# Recognizing a mixed aromatic and acidic surface on CutA

This site on the divalent-cation tolerance protein CutA posed a mixed chemical problem. Aromatic and aliphatic side chains lay among glutamates and loop backbone, so a binder had to cover nonpolar surface without leaving polar groups buried and unpaired.

Target sequence: MYSVALITCPNSTVAETIADTLVNRKLAACVNIIPSIKSVYVWEGKVEKSDELLLMAKTQSKLVPSLTEVVKEIHPYECPEIISLNIEGGYPPYLKWIMDSTS

Starting nanobody, numbered sequentially along its chain: EVQLVESGGGLVQAGGSLRLFCAASGFTSGLYVTAWLRQAPGKRREWVAMIIRYGVTYYADSVKDRFTISRDNAKNTVSLQMNSLKPEDTAIYFCAAAPEGSVGFNEHFAHWGQGTQVTVSS

A model of the two together, with the target as the first chain:
């Protein structure tokens, strides 16, 4: 089973550090860095807007807990956004590559 | 009441060094996420260096390898060692800290010092 982990980052330096760490430790096969997102949320009763980056890390579903622990240690947010979506299907050679790259 | 007070700013020649200090008080659980930001005249405030809960540090590309952020938890201080200073480093430098014990979903600094001026002459 494969997953995409979504991780929000405050700046490109943090985003690149996390992406490099996950790939080098084989906790993700590939990390896409989406360089510009606008986050909209309620904070202390008010709507807030922030400029951030989004990581999309392709990995095995079984590695998401380990990936989460590593990200928590290097992410500047106290409660970083780390969520995952199941990859329901895809191009089989690419899915196998995810497996091979994280083994 | 959380308070941050910067010190150590001043005038220095290009190529020189300064060390900035940020003294923190009023934190219940100690300093977790603290950063230095700077604002040059007519420019937006930009982050410079950050130190997080577990001691990992981050630097903006423009200061990497020249500046070093460090934290002394016993003294509740964060410092910024600035070496090889350039005229473009001239700015007001601010110490900022994330909210204590709250959930931070982004780079949200709730506490700010008043700033200390750094001027680098050519």
């Amino acid at each position: 089973m494969y997953s995409v982990a979504l991780i929000t980052c405050p700046n490109s330096t943090v985003a690149e550090t996390i992406a490099d760490t996950l790939v080098n430790r084989k906790l993700a096969a590939c990390v896409n860095i989406i360089p510009s997102i606008k986050s909209v949320y309620v904070w202390e009763g008010k709507v807030e807007k922030s400029d951030e980056l989004l990581l999309m890390a392709k990995t095995q579903s079984k590695l998401v807990p380990s990936l989460t622990e590593v990200v928590k240690e290097i992410h500047p947010y106290e409660c970083p956004e780390i969520i995952s979506l199941n990859i329901e299907g895809g191009y089989p050679p690419y899915l196998k590559w995810i497996m091979d790259s994280t083994s | 009441e959380v308070q941050l007070v910067e010190s150590g700013g001043g005038l220095v020649q290009a190529g020189g060094s300064l060390r900035l200090f940020c003294a923190a008080s009023g934190f219940t659980s100690g300093l977790y996420v603290t950063a230095w930001l700077r604002q040059a005249p007519g420019k937006r405030r930009e982050w410079v260096a950050m130190i997080i809960r577990y001691g990992v540090t981050y630097y903006a590309d423009s200061v990497k390898d020249r500046f070093t952020i460090s934290r002394d938890n016993a003294k509740n201080t964060v410092s910024l060692q600035m070496n090889s200073l350039k005229p473009e480093d001239t700015a007001i430098y601010f110490c900022a800290a994330a909210p204590e014990g709250s959930v931070g979903f982004n780079e949200h600094f709730a506490h700010w010092g008043q700033g200390t001026q750094v001027t680098v002459s050519s």

All structures and binding effects described here were computed, not measured. Each variant was made from, and compared with, the best design so far, called the working design.

## CDR2 and CDR3 on either side of the site

Y32W/Y54D/Y58R replaced three binder tyrosines. Y32 had grazed target E78, Y54 had rested on E73, and Y58 had covered T13, V14 and T17 while hydrogen-bonding to the I74 backbone. The variant was predicted to impair binding severely. No reliable complex emerged, and no single replacement could be blamed.

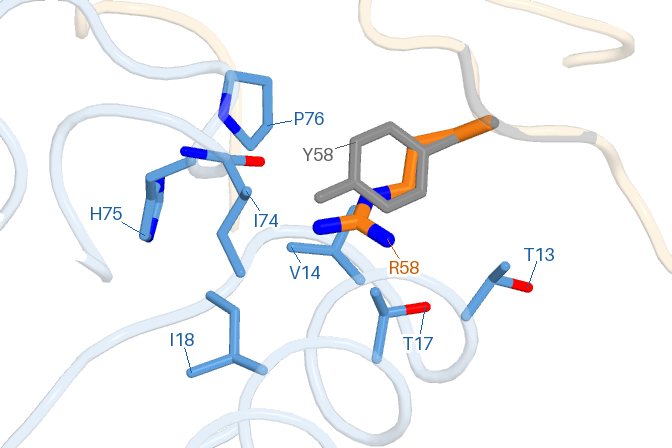
Y58R laid onto the earlier pose near target T13, V14, T17 and I74, with the old side chain gray, the new one orange and the target blue. Throughout, dashed lines are the polar contacts of just the one model drawn; the discussion ignores those that don't recur across predictions.

E107S shortened a glutamate that touched target P10 and bonded through its backbone to Y77. The predicted outcome was essentially unchanged affinity, and E107 stayed. Serine lay against Y77 instead, suggesting that the carboxylate was dispensable.

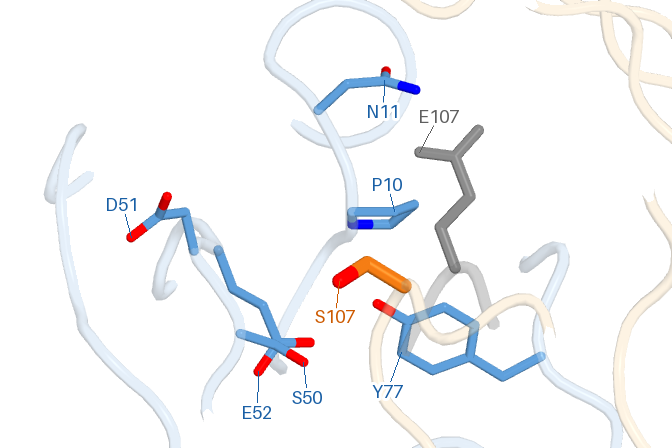
E107S beside target P10 and Y77.

G104P/F105P/N106H changed two CDR3 residues with only glancing contacts, plus an asparagine lying against target S50, E52 and Y77. It won on predicted binding and became the working design. P104 met target Y41 and W43, while H106 touched Y41 and hydrogen-bonded to E52. Binder E107 gained packing against Y77, and V103 left C79. The prolines may have stiffened the loop, but the three contributions were not separated.

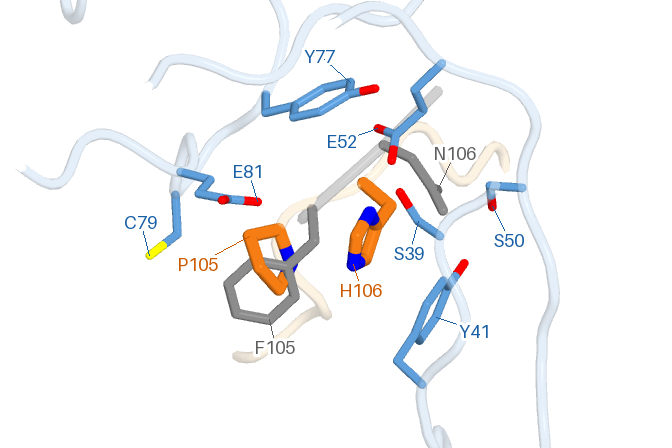
N106H and F105P near target Y41, E52, Y77 and C79.

## CDR1 and the loops around target P76 to C79

G30S altered a CDR1 position with no lasting target contact. With it installed, the nanobody was predicted to be a superior binder, and it was kept. Serine made no lasting contact either, but the binder's G101 backbone gained a hydrogen bond to target E78, which the like-charged binder E100 also approached. The benefit was presumably indirect, perhaps through loop shape.

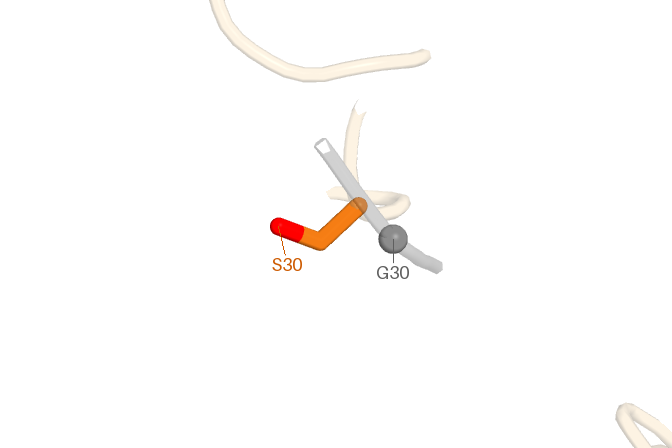
G30S, with no target residue close enough to draw.

V33F/M50I/V103H replaced a methionine resting on target P76 and two valines, V33 skimming P76 and V103 skimming W43 and E78. This was a large predicted setback, with no credible binding geometry. Crowding or lost packing around P76 was one possible cause.

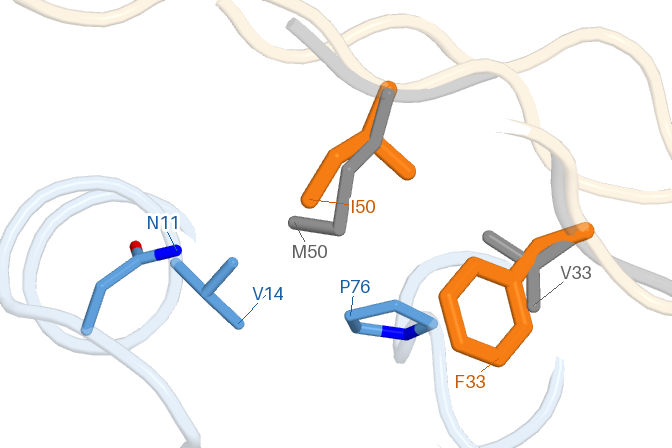
M50I and V33F near target N11, V14 and P76.

P105V exchanged a proline that by then leaned on target C79. It made no appreciable difference to computed binding and was not adopted. Valine kept that contact, and the neighbouring binder backbone gained hydrogen bonds to target E78 and C79, so this proline ring seemed unnecessary.

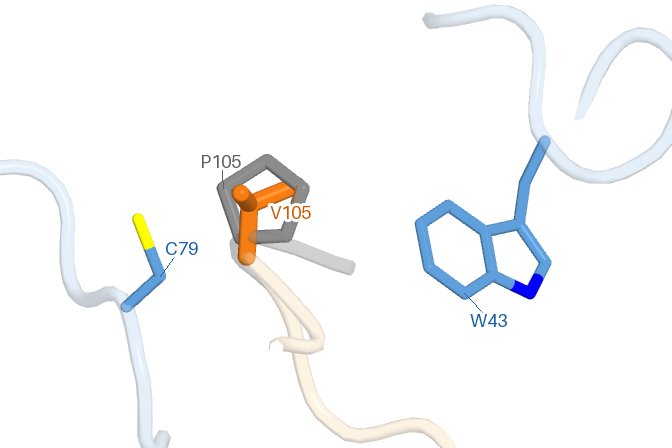
P105V beside target W43 and C79.

Y32F/Y58D/H108Y altered three engaged rings. Y32 now lay along target P76, Y77 and E78 and bonded to the H75 and Y77 backbone, Y58 held its T13, V14, T17 and I74 contacts, and H108 touched target Y41 and W43. The prediction was a large loss of affinity, without a dependable pose. Removing two hydroxyls and bringing a charge to nonpolar surface could both have contributed.

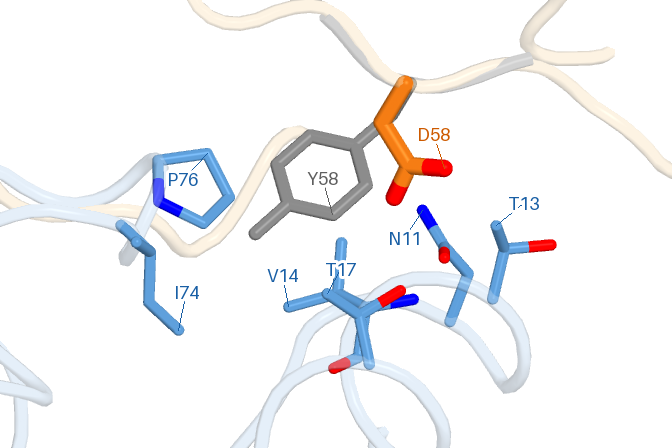
Y58D laid onto the earlier pose near target V14, T17 and I74.

Y32M removed only the tyrosine lining target H75 to E78. Against the working design, it lost on predicted binding. Methionine found no stable contact, and the bond from binder G101 to E78 disappeared. A flexible thioether apparently could not stand in for a ring that both packed and hydrogen-bonded.

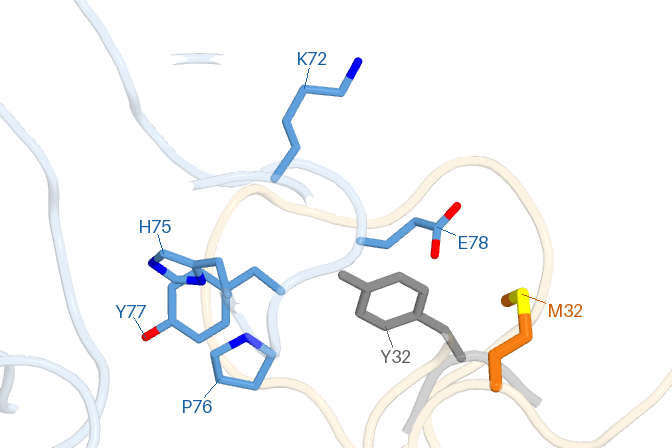
Y32M beside target H75, P76, Y77 and E78.

V103F enlarged a residue that only brushed target W43 and E78. It was a predicted improvement and was carried forward. Phenylalanine lay over E78 and C79, and its backbone bonded to E78. Binder P104 gained a backbone-to-backbone bond with C79, while P105 reached W43 and H106 reached Y77. The broader side chain may have seated the whole loop more snugly.

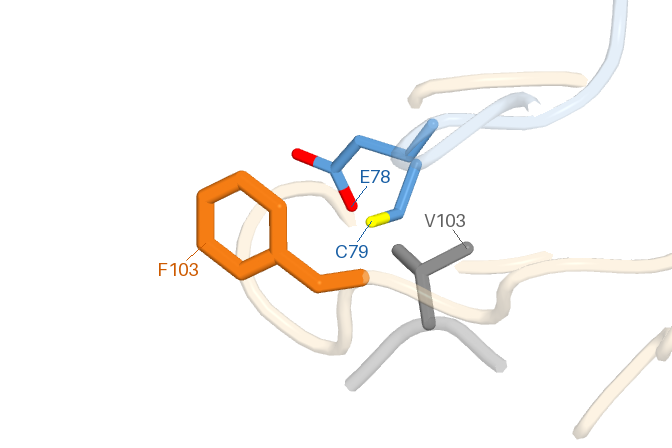
V103F beside target E78 and C79.

## The helical patch and the CDR3 backbone

I52D/Y58L/E107Y changed I52, which covered target I74 and P76; Y58, which now covered V14, T17 and P76 and still bonded to I74; and E107, which touched P10 and Y77. It was expected to weaken binding greatly, and no trustworthy complex was found. Aspartate on a nonpolar patch and the missing tyrosine hydroxyl were both plausible costs.

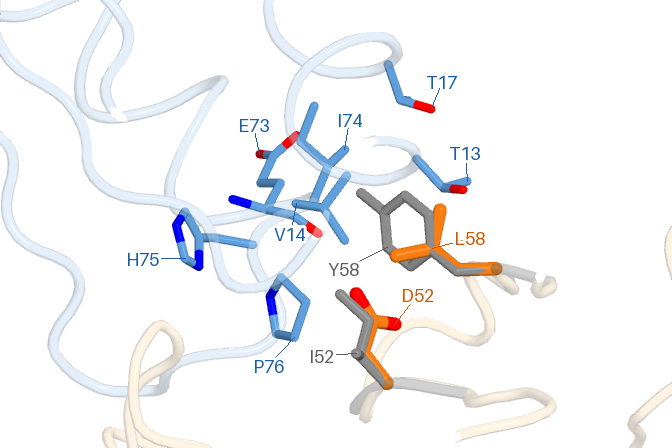
Y58L and I52D laid onto the earlier pose near target V14, I74 and P76.

G101S/S102R/H106G replaced two residues whose backbones bonded to target E78, and the histidine among target Y41, E52 and Y77. The computed outcome was a steep fall in affinity. All three new residues made only marginal contact, and binder F103 and P104 lost their backbone bonds, suggesting that the loop had shifted.

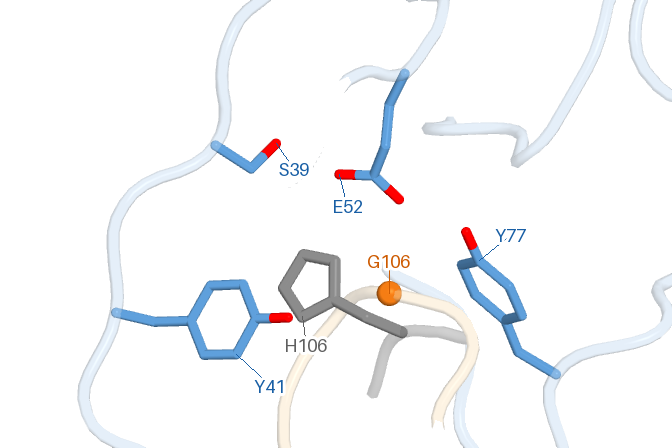
H106G near target S39, Y41, E52 and Y77.

Y58L/Y59G/G101M removed the tyrosine bonded to target I74, a neighbour that grazed T13, and the glycine bonded to E78. It lost heavily to the working design on predicted binding. With no convincing pose to inspect, the damage could not be divided between CDR2 and CDR3.

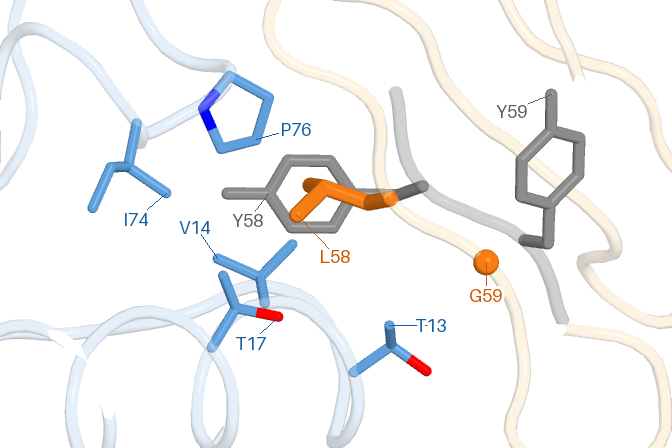
Y58L and Y59G near target T13, V14, T17 and I74.

Y54S trimmed the ring resting on target E73. With serine installed, the nanobody was modelled as a roughly equivalent binder, and Y54 stayed. Serine hydrogen-bonded to the E73 backbone, perhaps offsetting the lost packing.

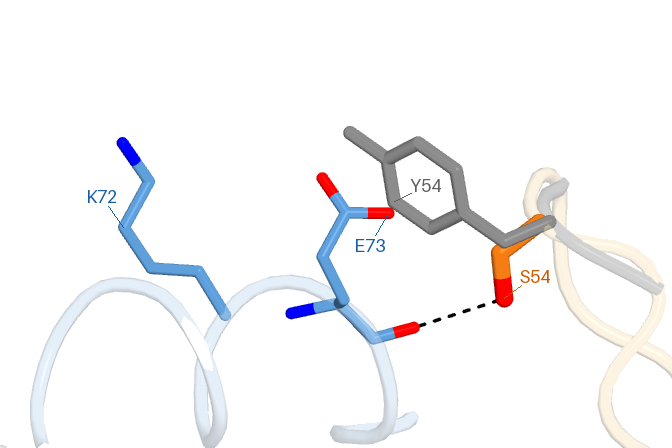
Y54S beside target K72 and E73.

## The strand face and its neighbouring loops

H106V replaced the histidine that nestled against target Y41, E52 and Y77 and hydrogen-bonded to E52. It was a major predicted setback. Valine retained only Y41, as might be expected of a short side chain unable to bond to a carboxylate.

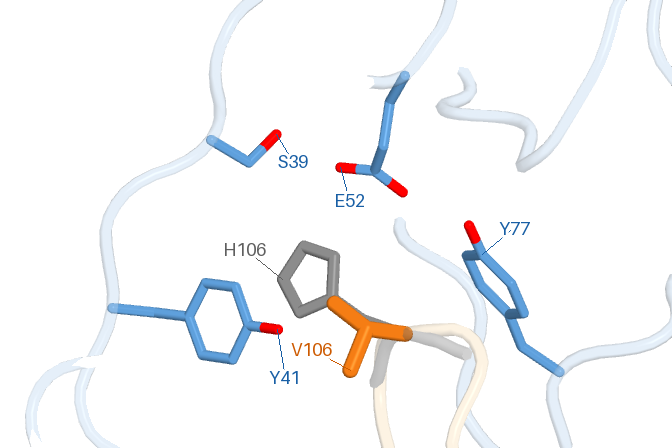
H106V among target Y41, E52 and Y77.

H106I offered a longer aliphatic group to the same three target residues. It was predicted to impair binding sharply. Isoleucine touched all three but made no hydrogen bond, and binder H108 lost target E48. Packing alone appeared insufficient here.

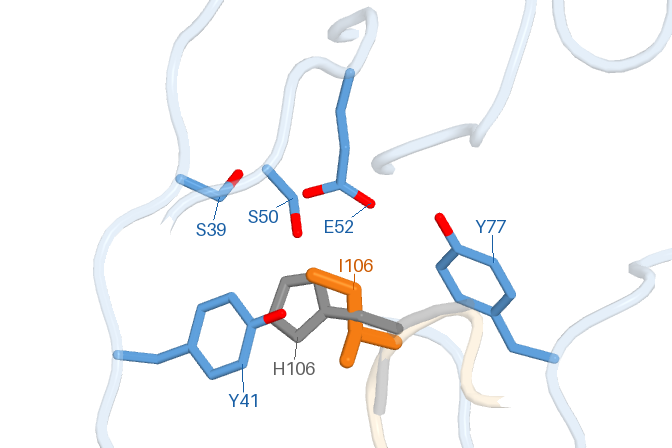
H106I among target Y41, S50, E52 and Y77.

H106G removed that histidine's side chain altogether. The predicted outcome was little change in affinity, and H106 stayed. Glycine scarcely reached target Y41 and Y77, so the missing hydrogen bond could not alone explain valine and isoleucine. Their β-branched, nonpolar side chains may instead have strained the loop or screened E52 from water. The result also implicated G101S or S102R, alone or in combination with the other replacements, in the earlier triple variant.

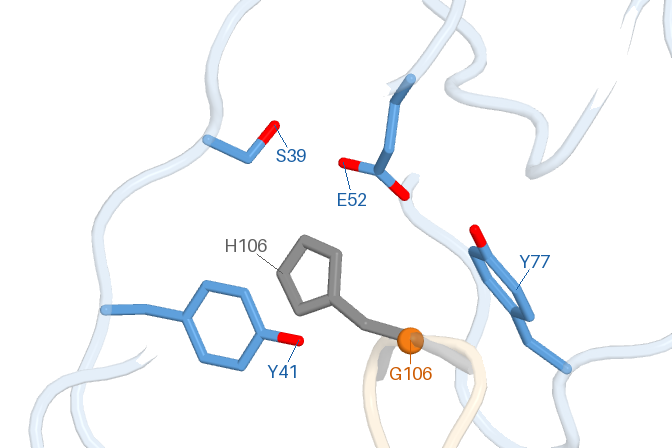
H106G beside target Y41, E52 and Y77.

P104R/H106M/H108N changed the same histidine, the proline touching target W43 and bonded to C79, and H108, which met target Y41, W43 and E48 and bonded to Y41. It trailed the working design in computed binding. Arginine preserved the proline's contacts, but methionine made no bond to E52, asparagine made only faint contact, and binder F103 left C79. Thinner coverage of the target's aromatic rings may have contributed.

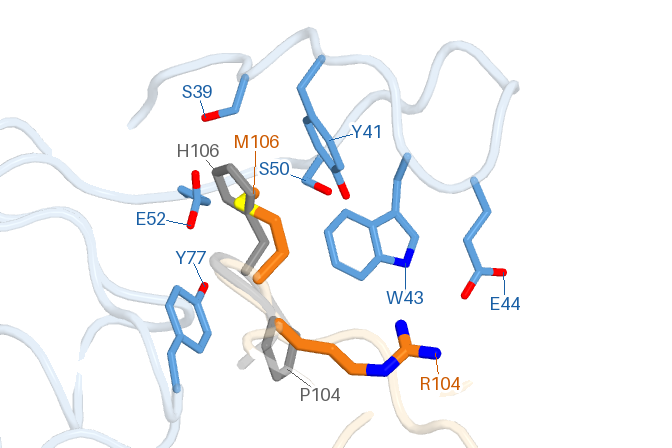
H106M and P104R near target Y41, W43 and E52.

I52L/R53S/E107F altered the isoleucine on target I74 and P76, an arginine now only brushing E78, and the glutamate on P10 and Y77. With these installed, the nanobody was predicted to be a far inferior binder. It had no reliable pose, so contacts could not explain the loss.

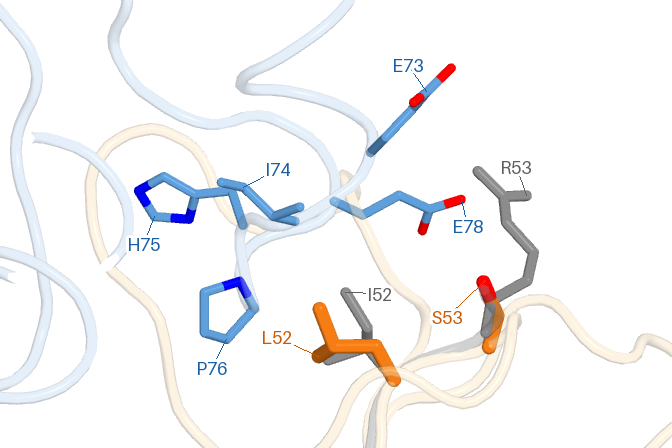
I52L and R53S laid onto the earlier pose near target I74, P76 and E78.

## What the site asked of a binder

The best design of the series carried G30S/V103F/G104P/F105P/N106H. Its interface was confidently modelled, and its predicted binding ranked far above that of the start.

Final sequence: EVQLVESGGGLVQAGGSLRLFCAASGFTSSLYVTAWLRQAPGKRREWVAMIIRYGVTYYADSVKDRFTISRDNAKNTVSLQMNSLKPEDTAIYFCAAAPEGSFPPHEHFAHWGQGTQVTVSS

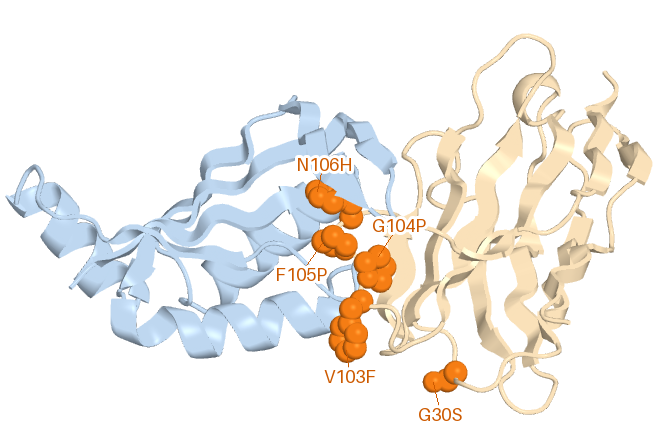
The whole final complex, with the target pale blue, the binder pale orange and side chains that differ from the start as orange spheres.

The predictions favored a binder that enclosed target I74 to C79 and paired with its backbone. Tyrosine at binder position 32 supplied both packing and hydrogen bonds, as did Y58, with nonpolar M50, I52 and V56 covering target I74 and P76. Every variant that changed position 50, 52 or 58 fared far worse, although none changed one alone.

In CDR3, the predictions favored an aromatic residue at 103, backbone bonds from positions 101 to 104 to target E78 and C79, and the combination of P104, H106 and H108 over the strand face. Serine at 30 in CDR1 helped without steady contact, while positions 54, 105 and 107 each tolerated a replacement. The changes to avoid were methionine at 32, replacements that pulled the CDR3 backbone away, and β-branched aliphatic residues at 106, where histidine or glycine was preferred.